Biochemist: The target is the bacterial UPF0235 protein FEMY_05270: MEFCRHESKTGAWVLTLHIQPGASRTEVVGKHGDALKIRLAAPPVDGRANQVLLRFLAEQFQLSLDAVELRSGLTGRHKRVALYGLGMVDPMKILLFNS

The starting minibinder is: MKKGDKKIKKEVIKLIEEIKEKFKDDEALVKFFEEVLEALKKAKNLKELKKLGTRYLVAFGQVKAFKAKDRKEAYEKLLSAFNLVKEAIKKQ

Modelled complex:
Amino acid sequence: MEFCRHESKTGAWVLTLHIQPGASRTEVVGKHGDALKIRLAAPPVDGRANQVLLRFLAEQFQLSLDAVELRSGLTGRHKRVALYGLGMVDPMKILLFNS
Amino acid sequence: MKKGDKKIKKEVIKLIEEIKEKFKDDEALVKFFEEVLEALKKAKNLKELKKLGTRYLVAFGQVKAFKAKDRKEAYEKLLSAFNLVKEAIKKQ
Repeated sequence: MEFCRHESKTGAWVLTLHIQPGASRTEVVGKHGDALKIRLAAPPVDGRANQVLLRFLAEQFQLSLDAVELRSGLTGRHKRVALYGLGMVDPMKILLFNS
Repeated sequence: MKKGDKKIKKEVIKLIEEIKEKFKDDEALVKFFEEVLEALKKAKNLKELKKLGTRYLVAFGQVKAFKAKDRKEAYEKLLSAFNLVKEAIKKQ
């Protein structure tokens, strides 16, 4: 599914995300149109939500925060995030194992 | 360690040993699964086993030396072994 794409020239996996802040827990919800929906336990203040999102993804993949890059969506709920260091393993397999 | 947790740990170890034997001609996979086995033996509960599952499912993708023909099946078997831990946690 195209919300999770391997970028061959960098080796990164790029996630297309729909973010819903204000939740009681941070959790992966599932497909939401062309995106993966994630609820965030963060207030709907863009700086706080981005920080929570990137830390959550780093933790899910046991990557350093340096390996998780916000590519787009700084102020909106539709975001693209790059994950470096997963090699050829599909991040959806990891997210599903962790859920 | 609880008896139920110990039983799950032993079953996962047995499954990883079986994977290692199946792929014994792929030296990089053998070394990878030896590391998994060493870590599993140190785990003290299901939560630690689950964290090891995430760690090695991620690390698997980071090893470039695996033979391309072996990757898919080895990964599927690794995931299946650790899903025993996930299912055991859900039943508690």

Structural biologist: All the structures and binding outcomes here come from computed models of the complex, and none is measured.

Biochemist: Binder F66 sits in a loop, with no steady target contact. Is F66Q predicted to make a better or a worse binder?

Structural biologist: A better binder, so this mutant becomes the baseline. Glutamine makes no steady contact either, leaving the gain unexplained by the interface.

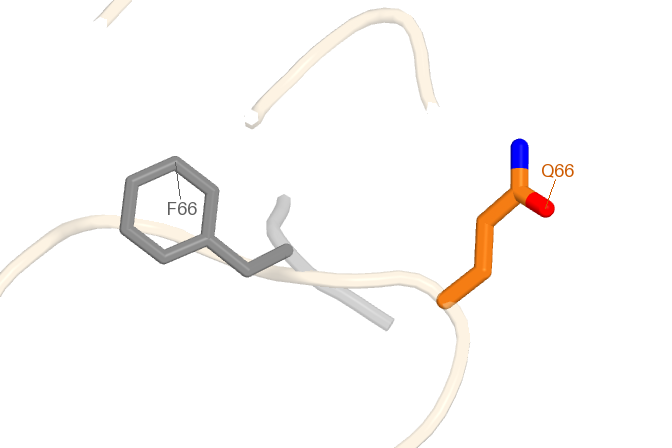
F66Q with the old binder laid onto the new pose, the old side chain gray and the new one orange; target residues, blue in close-ups, are too distant to appear. Each close-up shows one of several predicted models, with close polar atoms joined by dashes; the text counts only contacts that most of the models share.

Biochemist: Binder F60, in helix 3, only grazes target V89. Is predicted binding enhanced by F60L?

Structural biologist: No, greatly diminished. Leucine still grazes V89, but a hydrogen bond to the target's F97 backbone now comes from binder K86 instead of K50. The ring may support the binder's own packing and so position its helices.

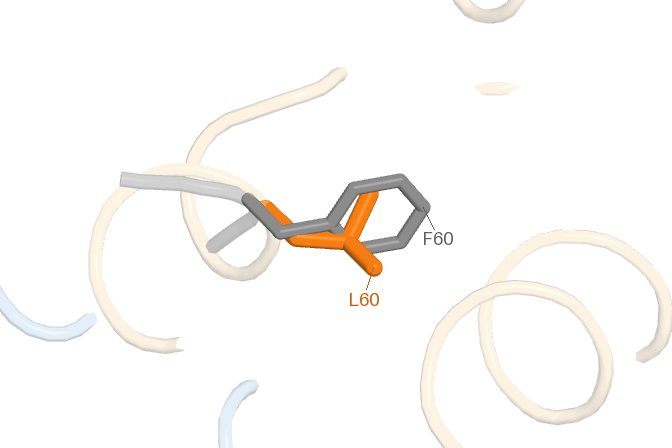
F60L, with no target residue near enough to draw.

Biochemist: Binder Q62, in helix 3, hydrogen-bonds to the backbone of target G85, while A68 in helix 4 has no steady partner. Might Q62E/A68L be expected to bind more poorly?

Structural biologist: Yes, poorer binding is expected. The glutamate bonds to the backbone of target G87 instead. Unlike an amide, a carboxylate cannot donate a hydrogen bond, which may matter, though this pair alone cannot assign the blame.

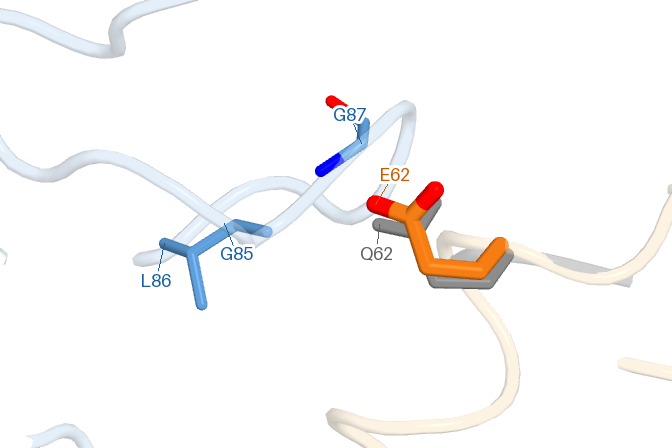
Q62E beside target G85, L86 and G87.

Biochemist: Binder K72, in helix 4, makes no lasting target contact. Does K72E leave affinity intact?

Structural biologist: Yes, predicted affinity is intact. Glutamate finds no partner either, which probably explains why reversing the charge is tolerated. The baseline keeps lysine.

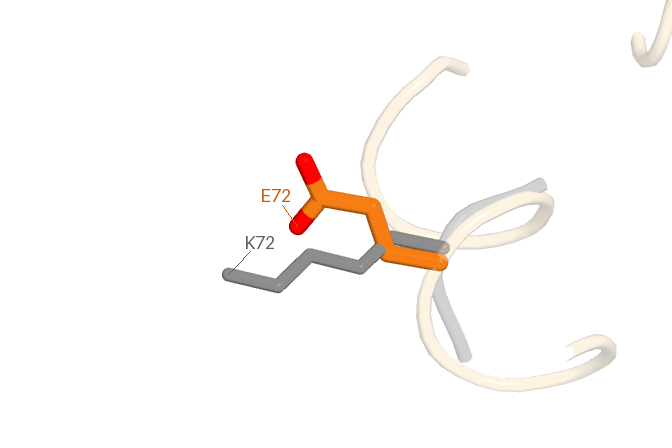
K72E, with no target residue close enough to show.

Biochemist: In binder helix 4, R71 brushes target M88, while K86 hydrogen-bonds to the target's L96 backbone and lies against F97. What does R71K/K86L do to affinity?

Structural biologist: It lowers predicted affinity sharply, and the mutant cannot be placed reliably on the target. Leucine cannot make lysine's side-chain hydrogen bond, a plausible cause, but R71K may contribute too.

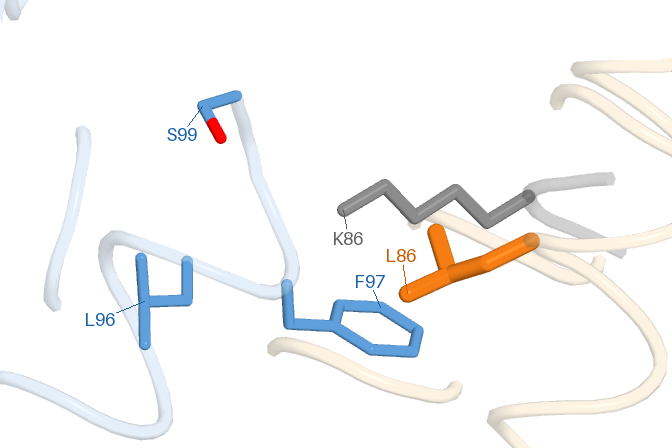
K86L with target L96, F97 and S99.

Biochemist: Binder K51, in helix 3, has a backbone hydrogen bond with target Q62, and Y75 in helix 4 rests on target V89. Does K51R/Y75R make the binder stickier?

Structural biologist: No, much less sticky in the prediction. R51 keeps the bond, but R75 lies against target K93. Binder K86 gains bonds to the target backbone at F97 and S99, while binder K50 loses its bond to F97. I suspect repulsion between the positive R75 and K93, though neither replacement is isolated.

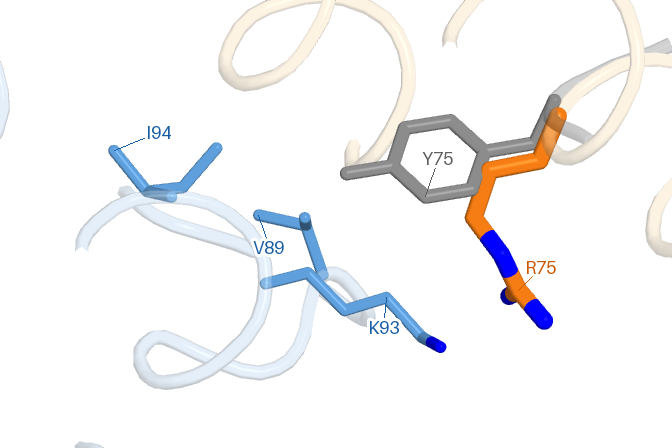
Y75R with target V89, K93 and I94.

Biochemist: Binder V58, in helix 3, nestles against target F61 and I94. Would you expect a better or a worse binder from V58I?

Structural biologist: Neither; it is predicted to stay comparable, so valine remains. Isoleucine keeps both contacts and reaches target Q62, while binder R71 gains a hydrogen bond to the target's M88 backbone. An extra methylene seems to fit without clear benefit.

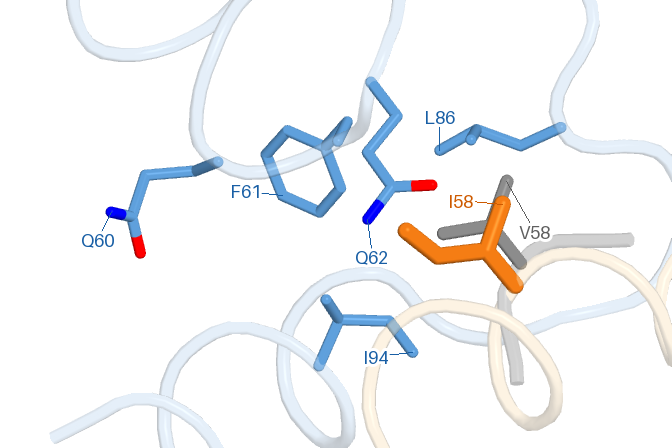
V58I among target Q60, F61, Q62, L86 and I94.

Biochemist: Returning to binder K86, with its hold on target L96 and F97, is binding enhanced by K86Y?

Structural biologist: No, predicted binding is greatly diminished, with no trustworthy bound arrangement. Together with the leucine-containing mutant, this suggests the site favors a flexible chain that can lie along F97 and offer an amine to the target backbone.

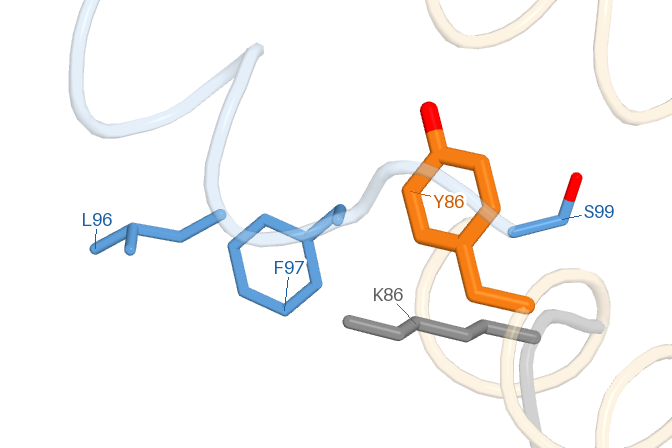
K86Y with target L96, F97 and S99.

Biochemist: Binder T54, in helix 3, touches target Q62 and hydrogen-bonds to N98. Binder F82, in helix 4, meets target F97. Might T54W/F82L bind more poorly?

Structural biologist: Yes, far poorer binding is expected, and the models settle on no convincing complex. Tryptophan may crowd a small polar site, and leucine may cover F97 less well, but their effects cannot be separated.

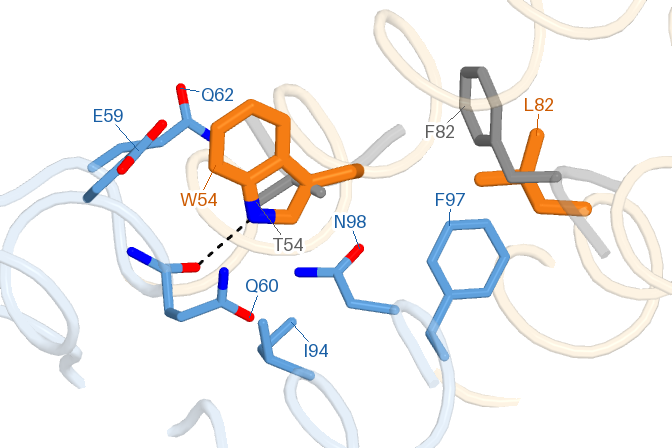
T54W/F82L with target residues including Q62, I94, F97 and N98.

Biochemist: Binder L57, in helix 3, also presses against target F97. Does L57A leave affinity intact?

Structural biologist: No, predicted affinity drops steeply, and the binder's placement becomes uncertain. Alanine probably leaves a gap in the hydrophobic pocket that receives the target's ring.

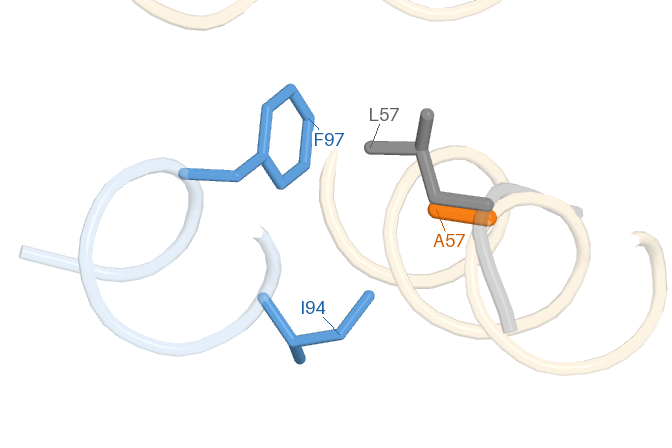
L57A with target I94 and F97.

Biochemist: What does V58F do to affinity, at the binder valine that meets target F61 and I94?

Structural biologist: It lowers computed affinity severely, leaving no dependable complex to inspect. Since valine and isoleucine both fit, the likely problem is the size and shape of the ring.

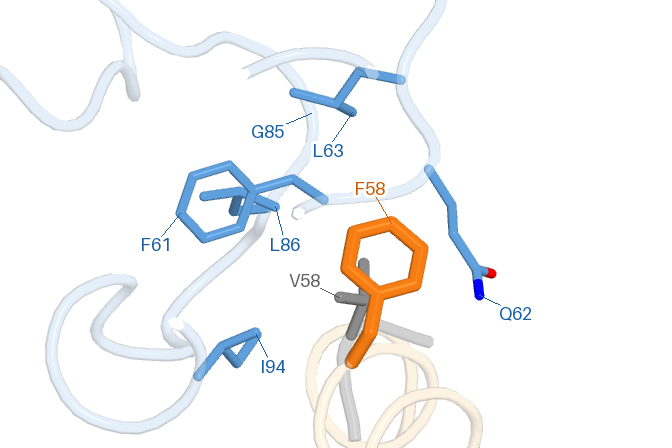
V58F with target residues including F61, Q62, L86 and I94.

Biochemist: Binder Y75 leans on target V89 in the baseline. Does Y75F make the binder stickier?

Structural biologist: Yes, it is predicted to be stickier, and Y75F joins F66Q in the baseline. Phenylalanine contacts both V89 and K93 of the target. A plain ring may suit valine and the hydrocarbon stem of lysine, with neither tyrosine's hydroxyl to accommodate nor arginine's positive charge.

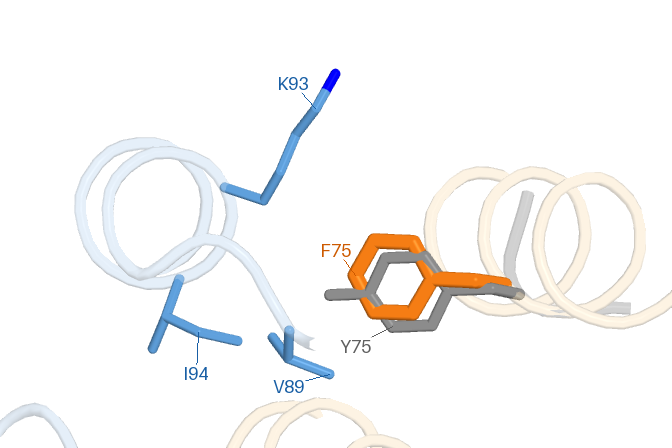
Y75F with target V89, K93 and I94.

Biochemist: Binder G61, in helix 3, shares a backbone-to-backbone hydrogen bond with target M88. Does G61V give a better or a worse binder?

Structural biologist: A far worse one, as modelled. Valine meets target L86, and the M88 bond disappears, as does binder Q62's bond to target G85. Binder V58 shifts from target I94 to target Q62, which binder T54 no longer touches. New contacts from binder R71 to the target's L86 backbone and binder F75 to target I94 do not compensate. Glycine presumably permits a close approach that valine obstructs.

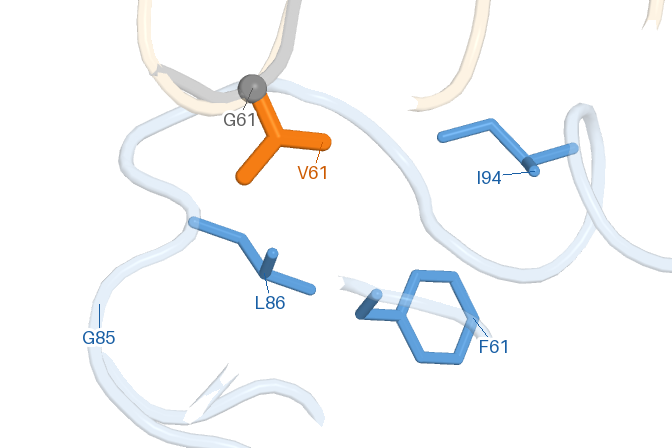
G61V with the old binder laid onto the new pose, beside target F61, G85, L86 and I94.

Biochemist: Binder A68 has no steady target contact. Is binding enhanced by A68L alone?

Structural biologist: No, predicted binding is essentially unaltered, and alanine stays. Leucine does not engage the target either. That points to Q62E as the likelier cause of the Q62E/A68L loss, although the baseline has since changed.

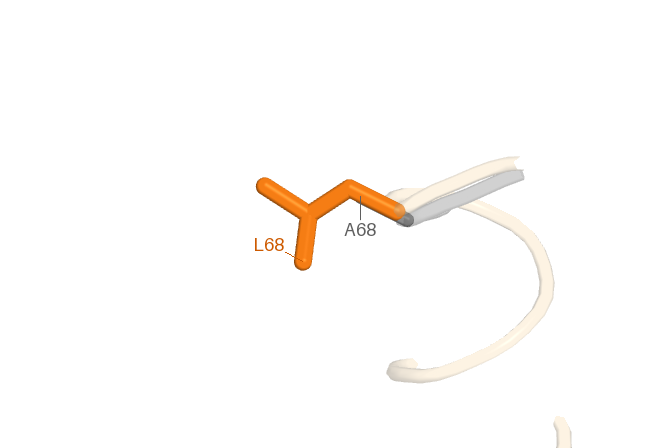
A68L, with no target residue within drawing range.

Biochemist: Binder K51 now only skims target Q62, while binder T54 still touches that residue and bonds to target N98. Might K51Y/T54M bind more poorly?

Structural biologist: Yes, much poorer binding is expected. Tyrosine has no steady contact. Methionine makes a backbone hydrogen bond with target Q62 and lies against F97 and N98, but the N98 bond is gone. The bond to the target's F97 backbone also passes from binder K50 to K86. Losing threonine's small polar side chain could explain both mutants at position 54, but each carries a second replacement.

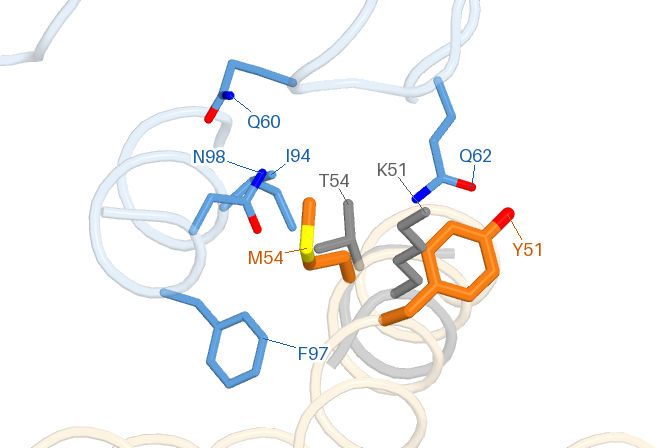
K51Y/T54M with target Q60, Q62, I94, F97 and N98.

Biochemist: Binder A39, in helix 2, has no regular partner on the target. Does A39S leave affinity intact?

Structural biologist: Yes, computed affinity is intact. Serine also makes no steady contact, so the interface probably feels little of this small change. The baseline stands.

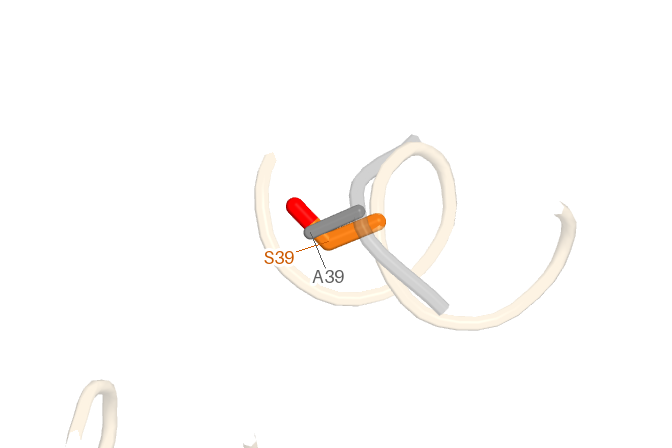
A39S, with no target residue close enough to appear.

Biochemist: Binder Q62 bonds to the backbone of target G85, and binder K72 has no lasting contact. What does Q62N/K72E do to affinity?

Structural biologist: It raises predicted affinity, and both replacements enter the baseline. Asparagine keeps the G85 bond, while E72 remains unpartnered. K72E alone changed little on an earlier baseline, so Q62N is the likelier contributor. Its shorter amide may make the same bond with less flexibility to lose.

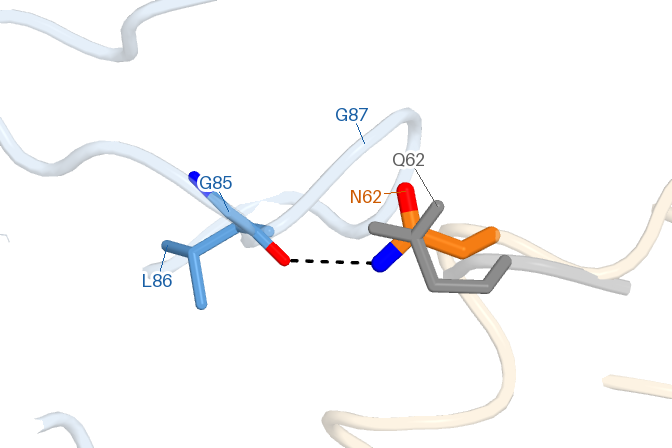
Q62N beside target G85, L86 and G87.

Biochemist: Which design comes out best overall?

Structural biologist: Q62N/F66Q/K72E/Y75F, predicted to bind far better than the starting design, with a confidently modelled interface. Its sequence is: MKKGDKKIKKEVIKLIEEIKEKFKDDEALVKFFEEVLEALKKAKNLKELKKLGTRYLVAFGNVKAQKAKDREEAFEKLLSAFNLVKEAIKKQ

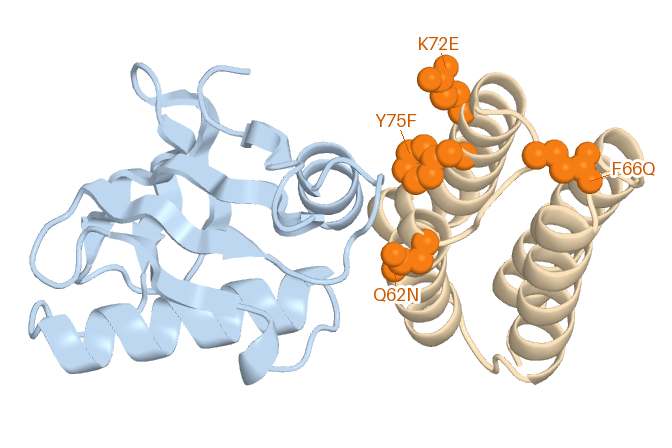
The whole final complex, with the target pale blue, the binder pale orange and the side chains that differ from the start as orange spheres.

Biochemist: What does this target want from a binder?

Structural biologist: The predictions favor a pocket around target F97, built from binder L57, L79 and F82 and flanked by K50 and K86, which also hydrogen-bond to the target backbone. They favor valine or isoleucine at binder position 58 against target F61 and I94, and phenylalanine at 75 against target V89 and K93. In the final model, binder E76 also forms a salt bridge with that lysine.

Elsewhere on the binder they favor compact residues: glycine at 61 to reach the backbone of target M88, a short amide at 62 for target G85, and probably threonine at 54 for target N98. Binder F60 and Q66 are preferred too, despite little or no direct contact. The predictions argue against an aromatic ring at 58, added bulk at 61, trimming L57 or replacing K86, and more tentatively against large residues at 54, negative charge at 62 or positive charge at 75.